Engineer: How does an antibody grip a mostly helical surface where acidic and basic side chains lie among aromatic rings? The target is a DUF4298 domain-containing protein from Pasteurellaceae, and the binder is an Fv.

Target: MQLKIQCMQDSYDKLLKILPLLIKDPSRLTEAKQLVQQLDEFYQSSEWLELYDRSEEFNIDTRGNYSVLSEDAIWNVLSEFDRLTSISKRDV

Starting design: VH: QVQLQESGAEVMKPGASVKISCKATGYDITGHILEWVKQRPGHGLEWIGEILPQFGSTYYNEKFKGKATFTADTSSNTAYMQLSSLTSEDSAVYYCARIGKDDDYWGQGTTLTVSS VL: DIELTQSPATLSVTPGDSVSLSCRASQSVGSYLHWYQQKSHESPRLLIKYASTRMSGIPSRFSGSGSGTDFTLSINSVETEDFGMYFCQQLYDLDFTFGGGTKLEIK

Predicted complex (target, then binder):
Amino acid sequence: MQLKIQCMQDSYDKLLKILPLLIKDPSRLTEAKQLVQQLDEFYQSSEWLELYDRSEEFNIDTRGNYSVLSEDAIWNVLSEFDRLTSISKRDV
Amino acid sequence: QVQLQESGAEVMKPGASVKISCKATGYDITGHILEWVKQRPGHGLEWIGEILPQFGSTYYNEKFKGKATFTADTSSNTAYMQLSSLTSEDSAVYYCARIGKDDDYWGQGTTLTVSS
Amino acid sequence: DIELTQSPATLSVTPGDSVSLSCRASQSVGSYLHWYQQKSHESPRLLIKYASTRMSGIPSRFSGSGSGTDFTLSINSVETEDFGMYFCQQLYDLDFTFGGGTKLEIK
Repeated sequence: MQLKIQCMQDSYDKLLKILPLLIKDPSRLTEAKQLVQQLDEFYQSSEWLELYDRSEEFNIDTRGNYSVLSEDAIWNVLSEFDRLTSISKRDV
Repeated sequence: QVQLQESGAEVMKPGASVKISCKATGYDITGHILEWVKQRPGHGLEWIGEILPQFGSTYYNEKFKGKATFTADTSSNTAYMQLSSLTSEDSAVYYCARIGKDDDYWGQGTTLTVSS
Repeated sequence: DIELTQSPATLSVTPGDSVSLSCRASQSVGSYLHWYQQKSHESPRLLIKYASTRMSGIPSRFSGSGSGTDFTLSINSVETEDFGMYFCQQLYDLDFTFGGGTKLEIK
């Protein structure tokens, strides 16, 4: 359970690093989409809600970022991804 | 416990600018998206745009580009919307809102009246 | 821009009636549609996200259905506190648009 949460946190942290690069380096888009899909599947699961309710039981290394078990961390990063990819597609 | 408190009603002249505040209590604005919504009588709700403080990003409805500007001050935990070059069409109630996965919180609304 | 057409413009009902409110999009929005309630002199409140998911604390008498272009908000056994305005909003496009609203009023 804690290992799965840390894997999701690592994916979240990686997506945060990739997002600002997408406008200048579209080759990162495939990787970003895979991370988005992984995080979205986790966020929409009943498991996420159970883990969120118990979030204080887990010791996750967030590396100074928001936790993937916080209320809106995944919500926010997915929203930013949608904005960046929609704006980028319009400019092409 | 989460609350959004907007600034009070404003009466303005055409051509002026106004800055509406939205003070958050019970949470840190940096971790959440904030929406701005306009409501005129007979026109329903209009989405003005959103600010994503975590990413330093603002996104505006095309209709409001050049009209509205969003900022956030994390030290005071307050978001702002400035409306420029006011006209009578800017007379409305303005809401700030935090809309997340499971909860939504709304300011009480700020009534703006622009006398022409 | 994606236009949302809500119908009827007004529904007059007696408490205890069950009603359906329609929202029709000018093009497919998938499931990216929210429903809001606004009572007189109050701020809006999000009822249903993504077509069918109730927000926390929303009574089970509210339900949403549909996908693509046709969406329905159902209220099973309307209570007196349910009267007011109901808006749909699409979040598929960059410029999130609202429908014109349906007024639910006492008969």

Analyst: Every structure and binding outcome here is a computed prediction, with no measurement behind it. Numbering is sequential along each chain. Binder residues are marked heavy or light, and all others are the target's. Each trial mutates the reference, the best design so far, and is compared with it.

Engineer: What about aspartate in place of light Leu94, which rests against Arg83 and Ser86 and hydrogen-bonds Arg83 through its backbone?

Analyst: Predicted affinity is about the same, so the reference stands. Aspartate keeps the backbone bond, forms a salt bridge with Arg83 and hydrogen-bonds Ser86, perhaps just offsetting the lost packing.

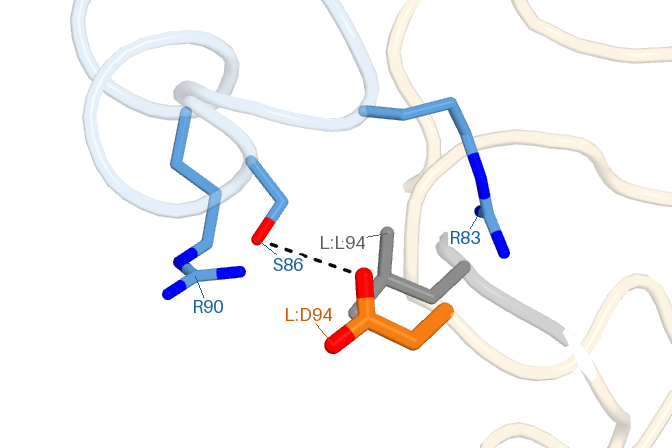
Aspartate (orange) in place of light Leu94 (gray), with target Arg83, Ser86 and Arg90 (blue). These views use one predicted model apiece and draw its polar contacts as dashes; the text counts only contacts that most of the models share.

Engineer: Heavy Tyr59 hydrogen-bonds Glu80 and lies against Arg83. What does arginine in its place do?

Analyst: Predicted affinity falls sharply. No reliable pose emerges, but repulsion from Arg83 may outweigh any attraction to Glu80.

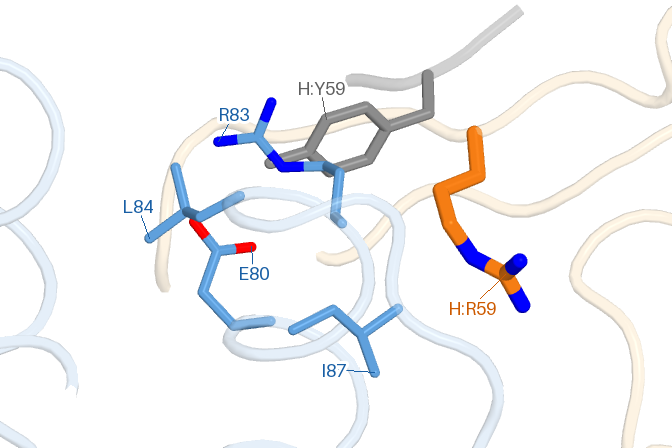
Arginine in place of heavy Tyr59, with target Glu80 and Arg83.

Engineer: And histidine in place of heavy Ile33, which contacts Asn76?

Analyst: That is computed to be strongly unfavorable, and the arrangement is uncertain. A polar ring may fit poorly where a compact aliphatic group sits.

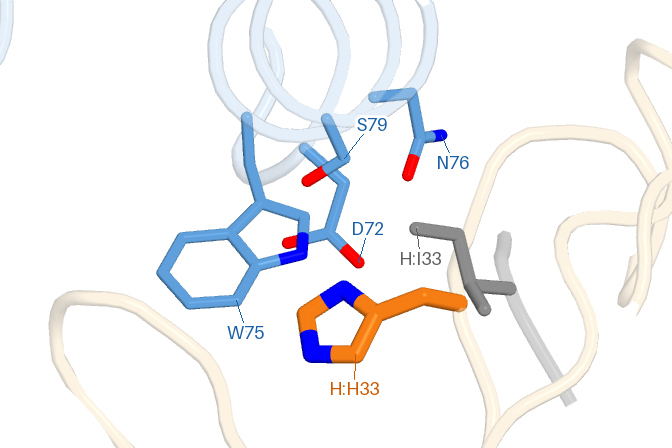
Histidine in place of heavy Ile33, with target Trp75 and Asn76.

Engineer: Next door, heavy His32 presses against Asp72 and hydrogen-bonds it. How does asparagine fare in its place?

Analyst: It is predicted to bind worse. Asparagine only grazes Asp72 and Asn76, probably lacking the reach to keep the bond, and heavy Thr30 loses its hydrogen bond to Tyr66.

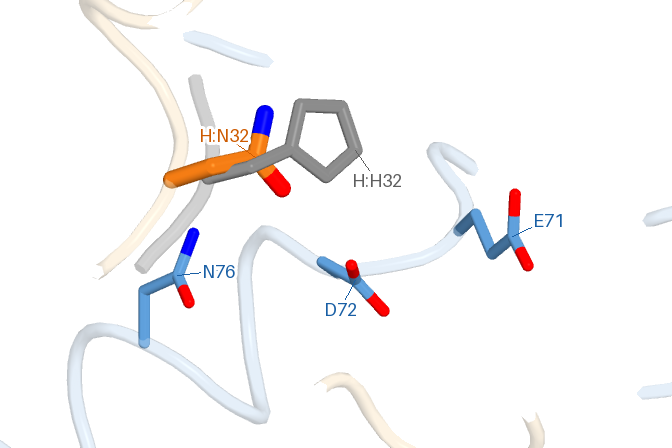
Asparagine in place of heavy His32, with target Asp72 and Asn76.

Engineer: What about aspartate in place of heavy Glu50, the salt-bridge partner of Arg83?

Analyst: The mutation is predicted to impair binding severely, leaving no trustworthy pose. The charge is unchanged, which suggests that the bridge needs glutamate's length.

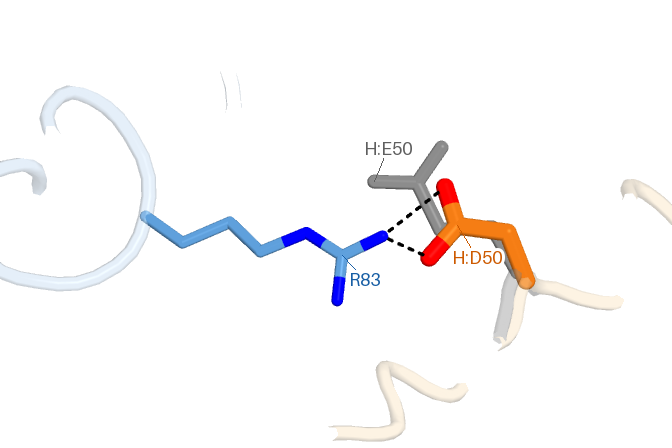
Aspartate in place of heavy Glu50, with target Arg83.

Engineer: Back at the Asn76 contact, what does tyrosine in place of heavy Ile33 do?

Analyst: Predicted affinity falls steeply. The contacts are unresolved, but two rings faring so poorly suggests limited room.

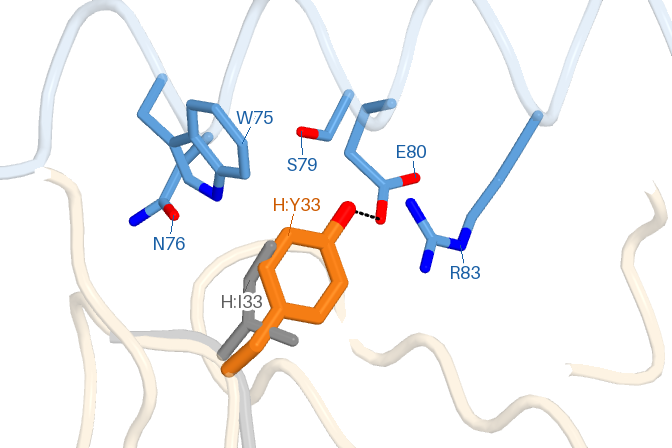
Tyrosine in place of heavy Ile33, with target Asn76 and Ser79.

Engineer: Heavy Arg98 forms a salt bridge with Glu71. What happens with histidine in its place?

Analyst: That is computed to be unfavorable. Histidine hydrogen-bonds Asp72 instead, but being shorter and mostly neutral, it probably cannot replace the charge pairing.

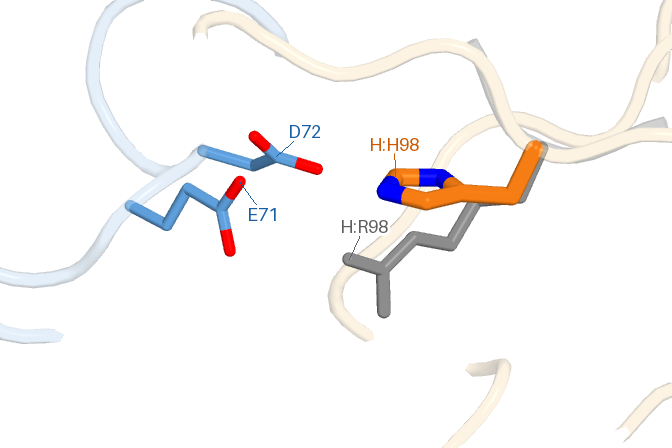
Histidine in place of heavy Arg98, with target Glu71 and Asp72.

Engineer: And tryptophan in place of heavy Gln54, which hydrogen-bonds Tyr12 and leans on Tyr66?

Analyst: It is predicted to bind far worse, with no dependable pose. The bulky indole may crowd the tyrosines and forfeit the bond.

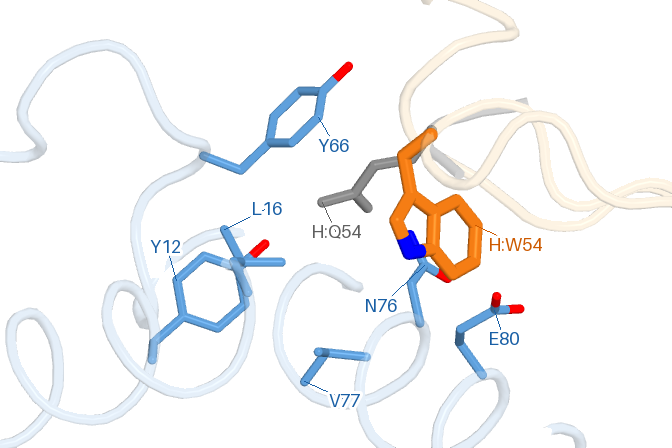
Tryptophan in place of heavy Gln54, laid onto the earlier pose, with target Tyr12 and Tyr66.

Engineer: What about tyrosine in place of heavy Gln54, facing that same pair?

Analyst: Predicted affinity again falls sharply, and the geometry is uncertain. A hydroxyl on a rigid ring seems no substitute for a slender, flexible amide.

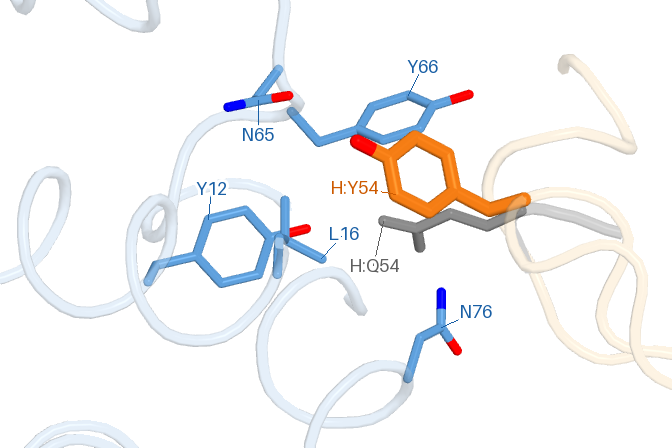
Tyrosine in place of heavy Gln54, with target Tyr12 and Tyr66.

Engineer: Heavy Lys101 lies against Tyr43, Trp48 and Trp75 and hydrogen-bonds the Tyr43 backbone. How does arginine fare in its place?

Analyst: Predicted affinity rises, and this becomes the reference. The contacts are unchanged, so they do not explain the gain, though a flat guanidinium group may suit the aromatic surroundings.

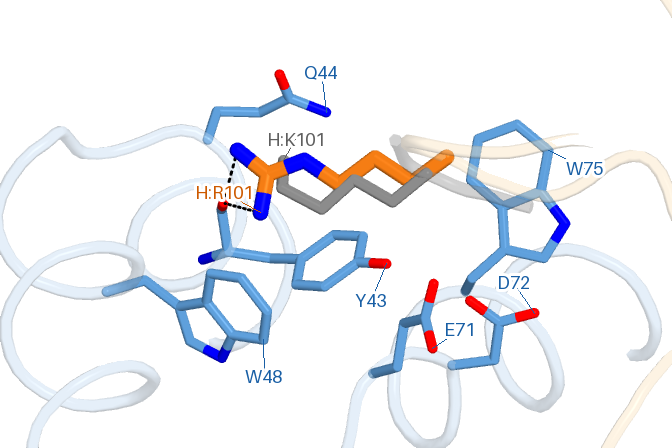
Arginine in place of heavy Lys101, with target Tyr43, Trp48 and Trp75.

Engineer: And isoleucine in place of heavy Tyr59, which now touches Ile87 as well as Glu80 and Arg83?

Analyst: That is computed to be highly unfavorable, and the binder cannot be placed reliably. Isoleucine lacks both ring and hydroxyl, so the Arg83 packing and Glu80 bond probably suffer.

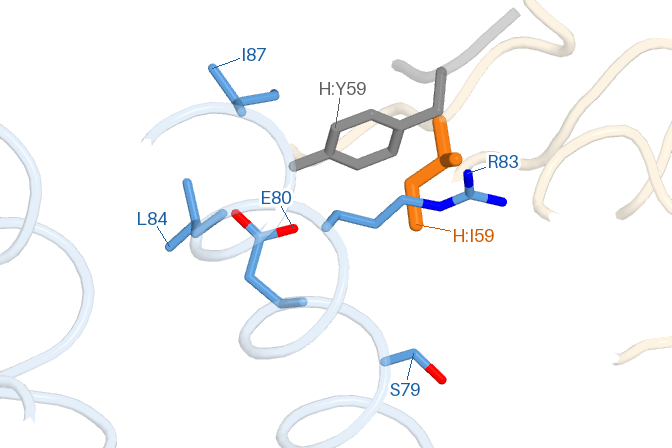
Isoleucine in place of heavy Tyr59, laid onto the earlier pose, with target Glu80, Arg83 and Ile87.

Engineer: Heavy Gly100 only brushes Asp72 and Trp75. What about glutamate in its place?

Analyst: It is predicted to impair binding greatly. No clear pose results, but added bulk and negative charge near Glu71 and Asp72 are plausible causes.

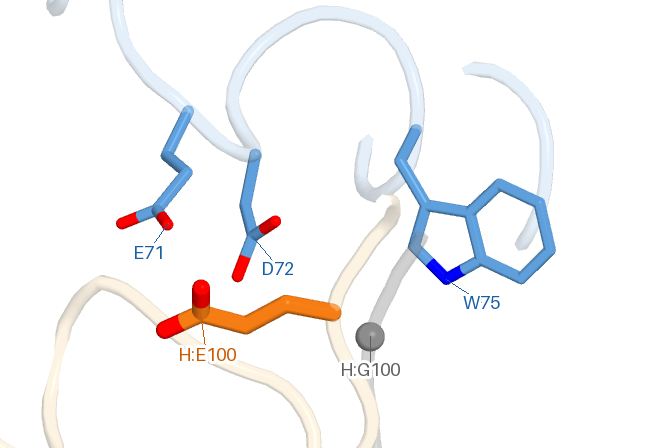
Glutamate in place of heavy Gly100, with target Glu71, Asp72 and Trp75.

Engineer: What about asparagine in place of heavy Arg101, which meets the aromatic cluster and the Tyr43 backbone?

Analyst: Predicted affinity falls. Asparagine still contacts Tyr43 and Trp75, and its backbone bonds to Asp72, but it appears too short to reach Trp48 or the Tyr43 backbone.

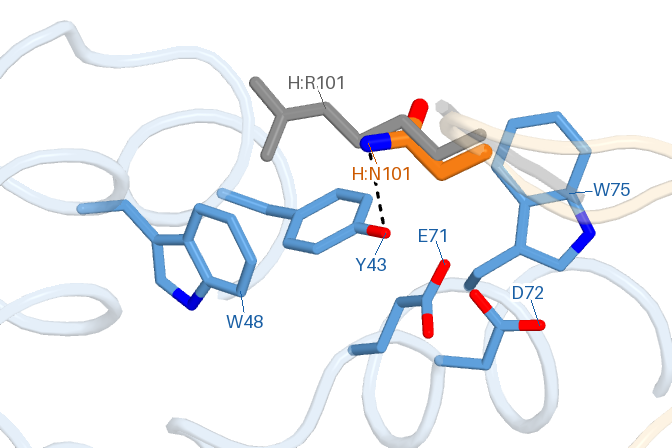
Asparagine in place of heavy Arg101, with target Tyr43, Trp48 and Trp75.

Engineer: And phenylalanine in place of heavy Asp102, which has only faint contact with Glu71?

Analyst: The mutation is predicted to improve binding and joins the reference. The ring settles against Trp48, Leu49, Tyr52 and Glu71, although heavy Arg101 loses its Trp75 packing. Covering hydrophobic surface and removing an acid near Glu71 may both help.

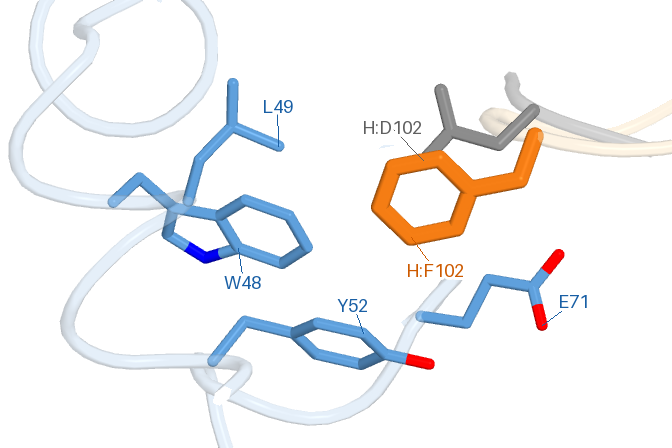
Phenylalanine in place of heavy Asp102, with target Trp48, Leu49, Tyr52 and Glu71.

Engineer: Heavy Phe55 nestles against Leu16, Asn76, Val77 and Glu80. What does arginine in its place do?

Analyst: It is predicted to bind much worse. Arginine gains a salt bridge to Glu80 but leaves Asn76 and Val77, while heavy Gln54 and heavy Tyr59 lose their hydrogen bonds. The charge pair apparently cannot repay the disturbed fit.

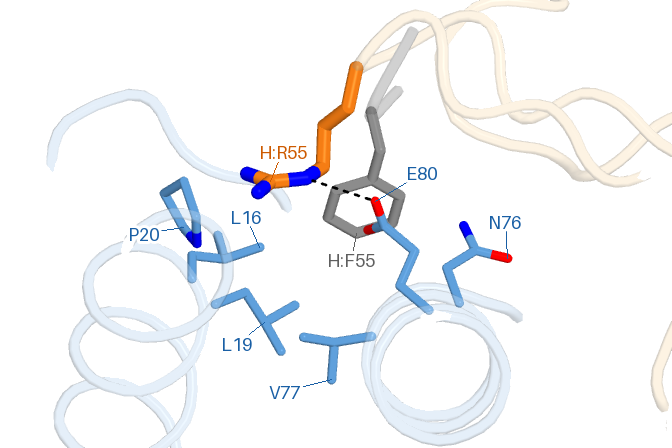
Arginine in place of heavy Phe55, with target Leu16, Asn76, Val77 and Glu80.

Engineer: How about threonine in place of heavy Ile99, which hardly reaches Trp75?

Analyst: That is computed to be favorable and is carried into the reference. Threonine only skims Asp72 and Trp75, so the effect may be indirect: light Tyr50 gains packing against Trp75, and heavy Asp103 no longer sits near the like-charged Glu71.

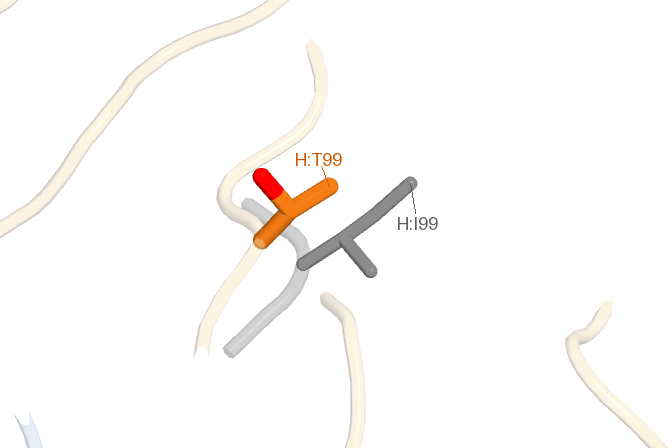
Threonine in place of heavy Ile99, with no target residue close enough to draw.

Engineer: In this setting, what about lysine in place of heavy Arg101, which contacts Tyr43 and Trp48 and has hydrogen bonds to the Tyr43 backbone and Asp72?

Analyst: Predicted affinity is essentially unchanged, so arginine stays. Lysine keeps those interactions and also touches Glu71, suggesting that arginine's earlier advantage depends on the surrounding loop.

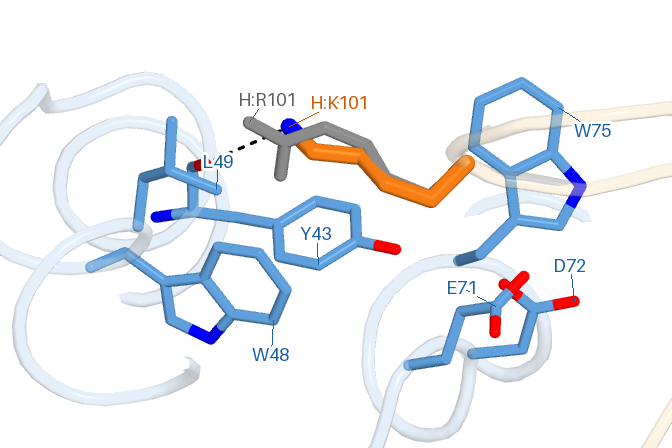
Lysine in place of heavy Arg101, with target Tyr43, Trp48, Glu71 and Asp72.

Engineer: And aspartate in place of heavy Gly100, still at the fringe of Asp72 and Trp75?

Analyst: Predicted affinity falls a long way. The carboxylate lands near Glu71 and Asp72, and heavy Arg101 loses its backbone bond to Asp72. Repulsion would fit both acids tried here, as would a need for glycine's small size or flexibility.

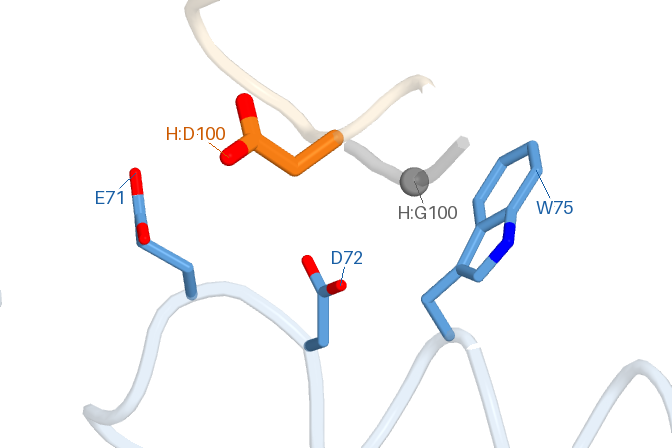
Aspartate in place of heavy Gly100, with target Glu71, Asp72 and Trp75.

Engineer: Which design comes out best overall?

Analyst: The one with threonine in place of heavy Ile99, arginine in place of heavy Lys101 and phenylalanine in place of heavy Asp102. It is predicted to bind far better than the start, with a confidently modelled interface.

Final design: VH: QVQLQESGAEVMKPGASVKISCKATGYDITGHILEWVKQRPGHGLEWIGEILPQFGSTYYNEKFKGKATFTADTSSNTAYMQLSSLTSEDSAVYYCARTGRFDDYWGQGTTLTVSS VL: DIELTQSPATLSVTPGDSVSLSCRASQSVGSYLHWYQQKSHESPRLLIKYASTRMSGIPSRFSGSGSGTDFTLSINSVETEDFGMYFCQQLYDLDFTFGGGTKLEIK

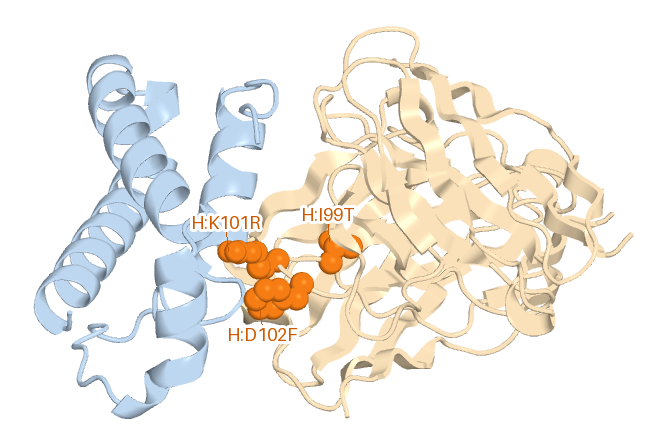
The final complex, with the target pale blue, the binder pale orange and the mutated side chains as orange spheres.

Engineer: So what does this target want from a binder?

Analyst: The predictions favor an interface carried mainly by the heavy chain. They prefer phenylalanine at heavy 55 and heavy 102 to cover hydrophobic patches, and a long cation at heavy 101 against Tyr43 and Trp48. Polar partners seem to need reach: heavy Glu50 to Arg83, heavy Arg98 to Glu71, heavy His32 to Asp72, heavy Gln54 to Tyr12 and heavy Tyr59 to Glu80. Threonine is favored at heavy 99 despite scant contact.

They disfavor rings at heavy 33 and heavy 54, arginine in place of the aromatics at heavy 55 and heavy 59, shortened polar partners, and acids at heavy 100, beside Glu71 and Asp72.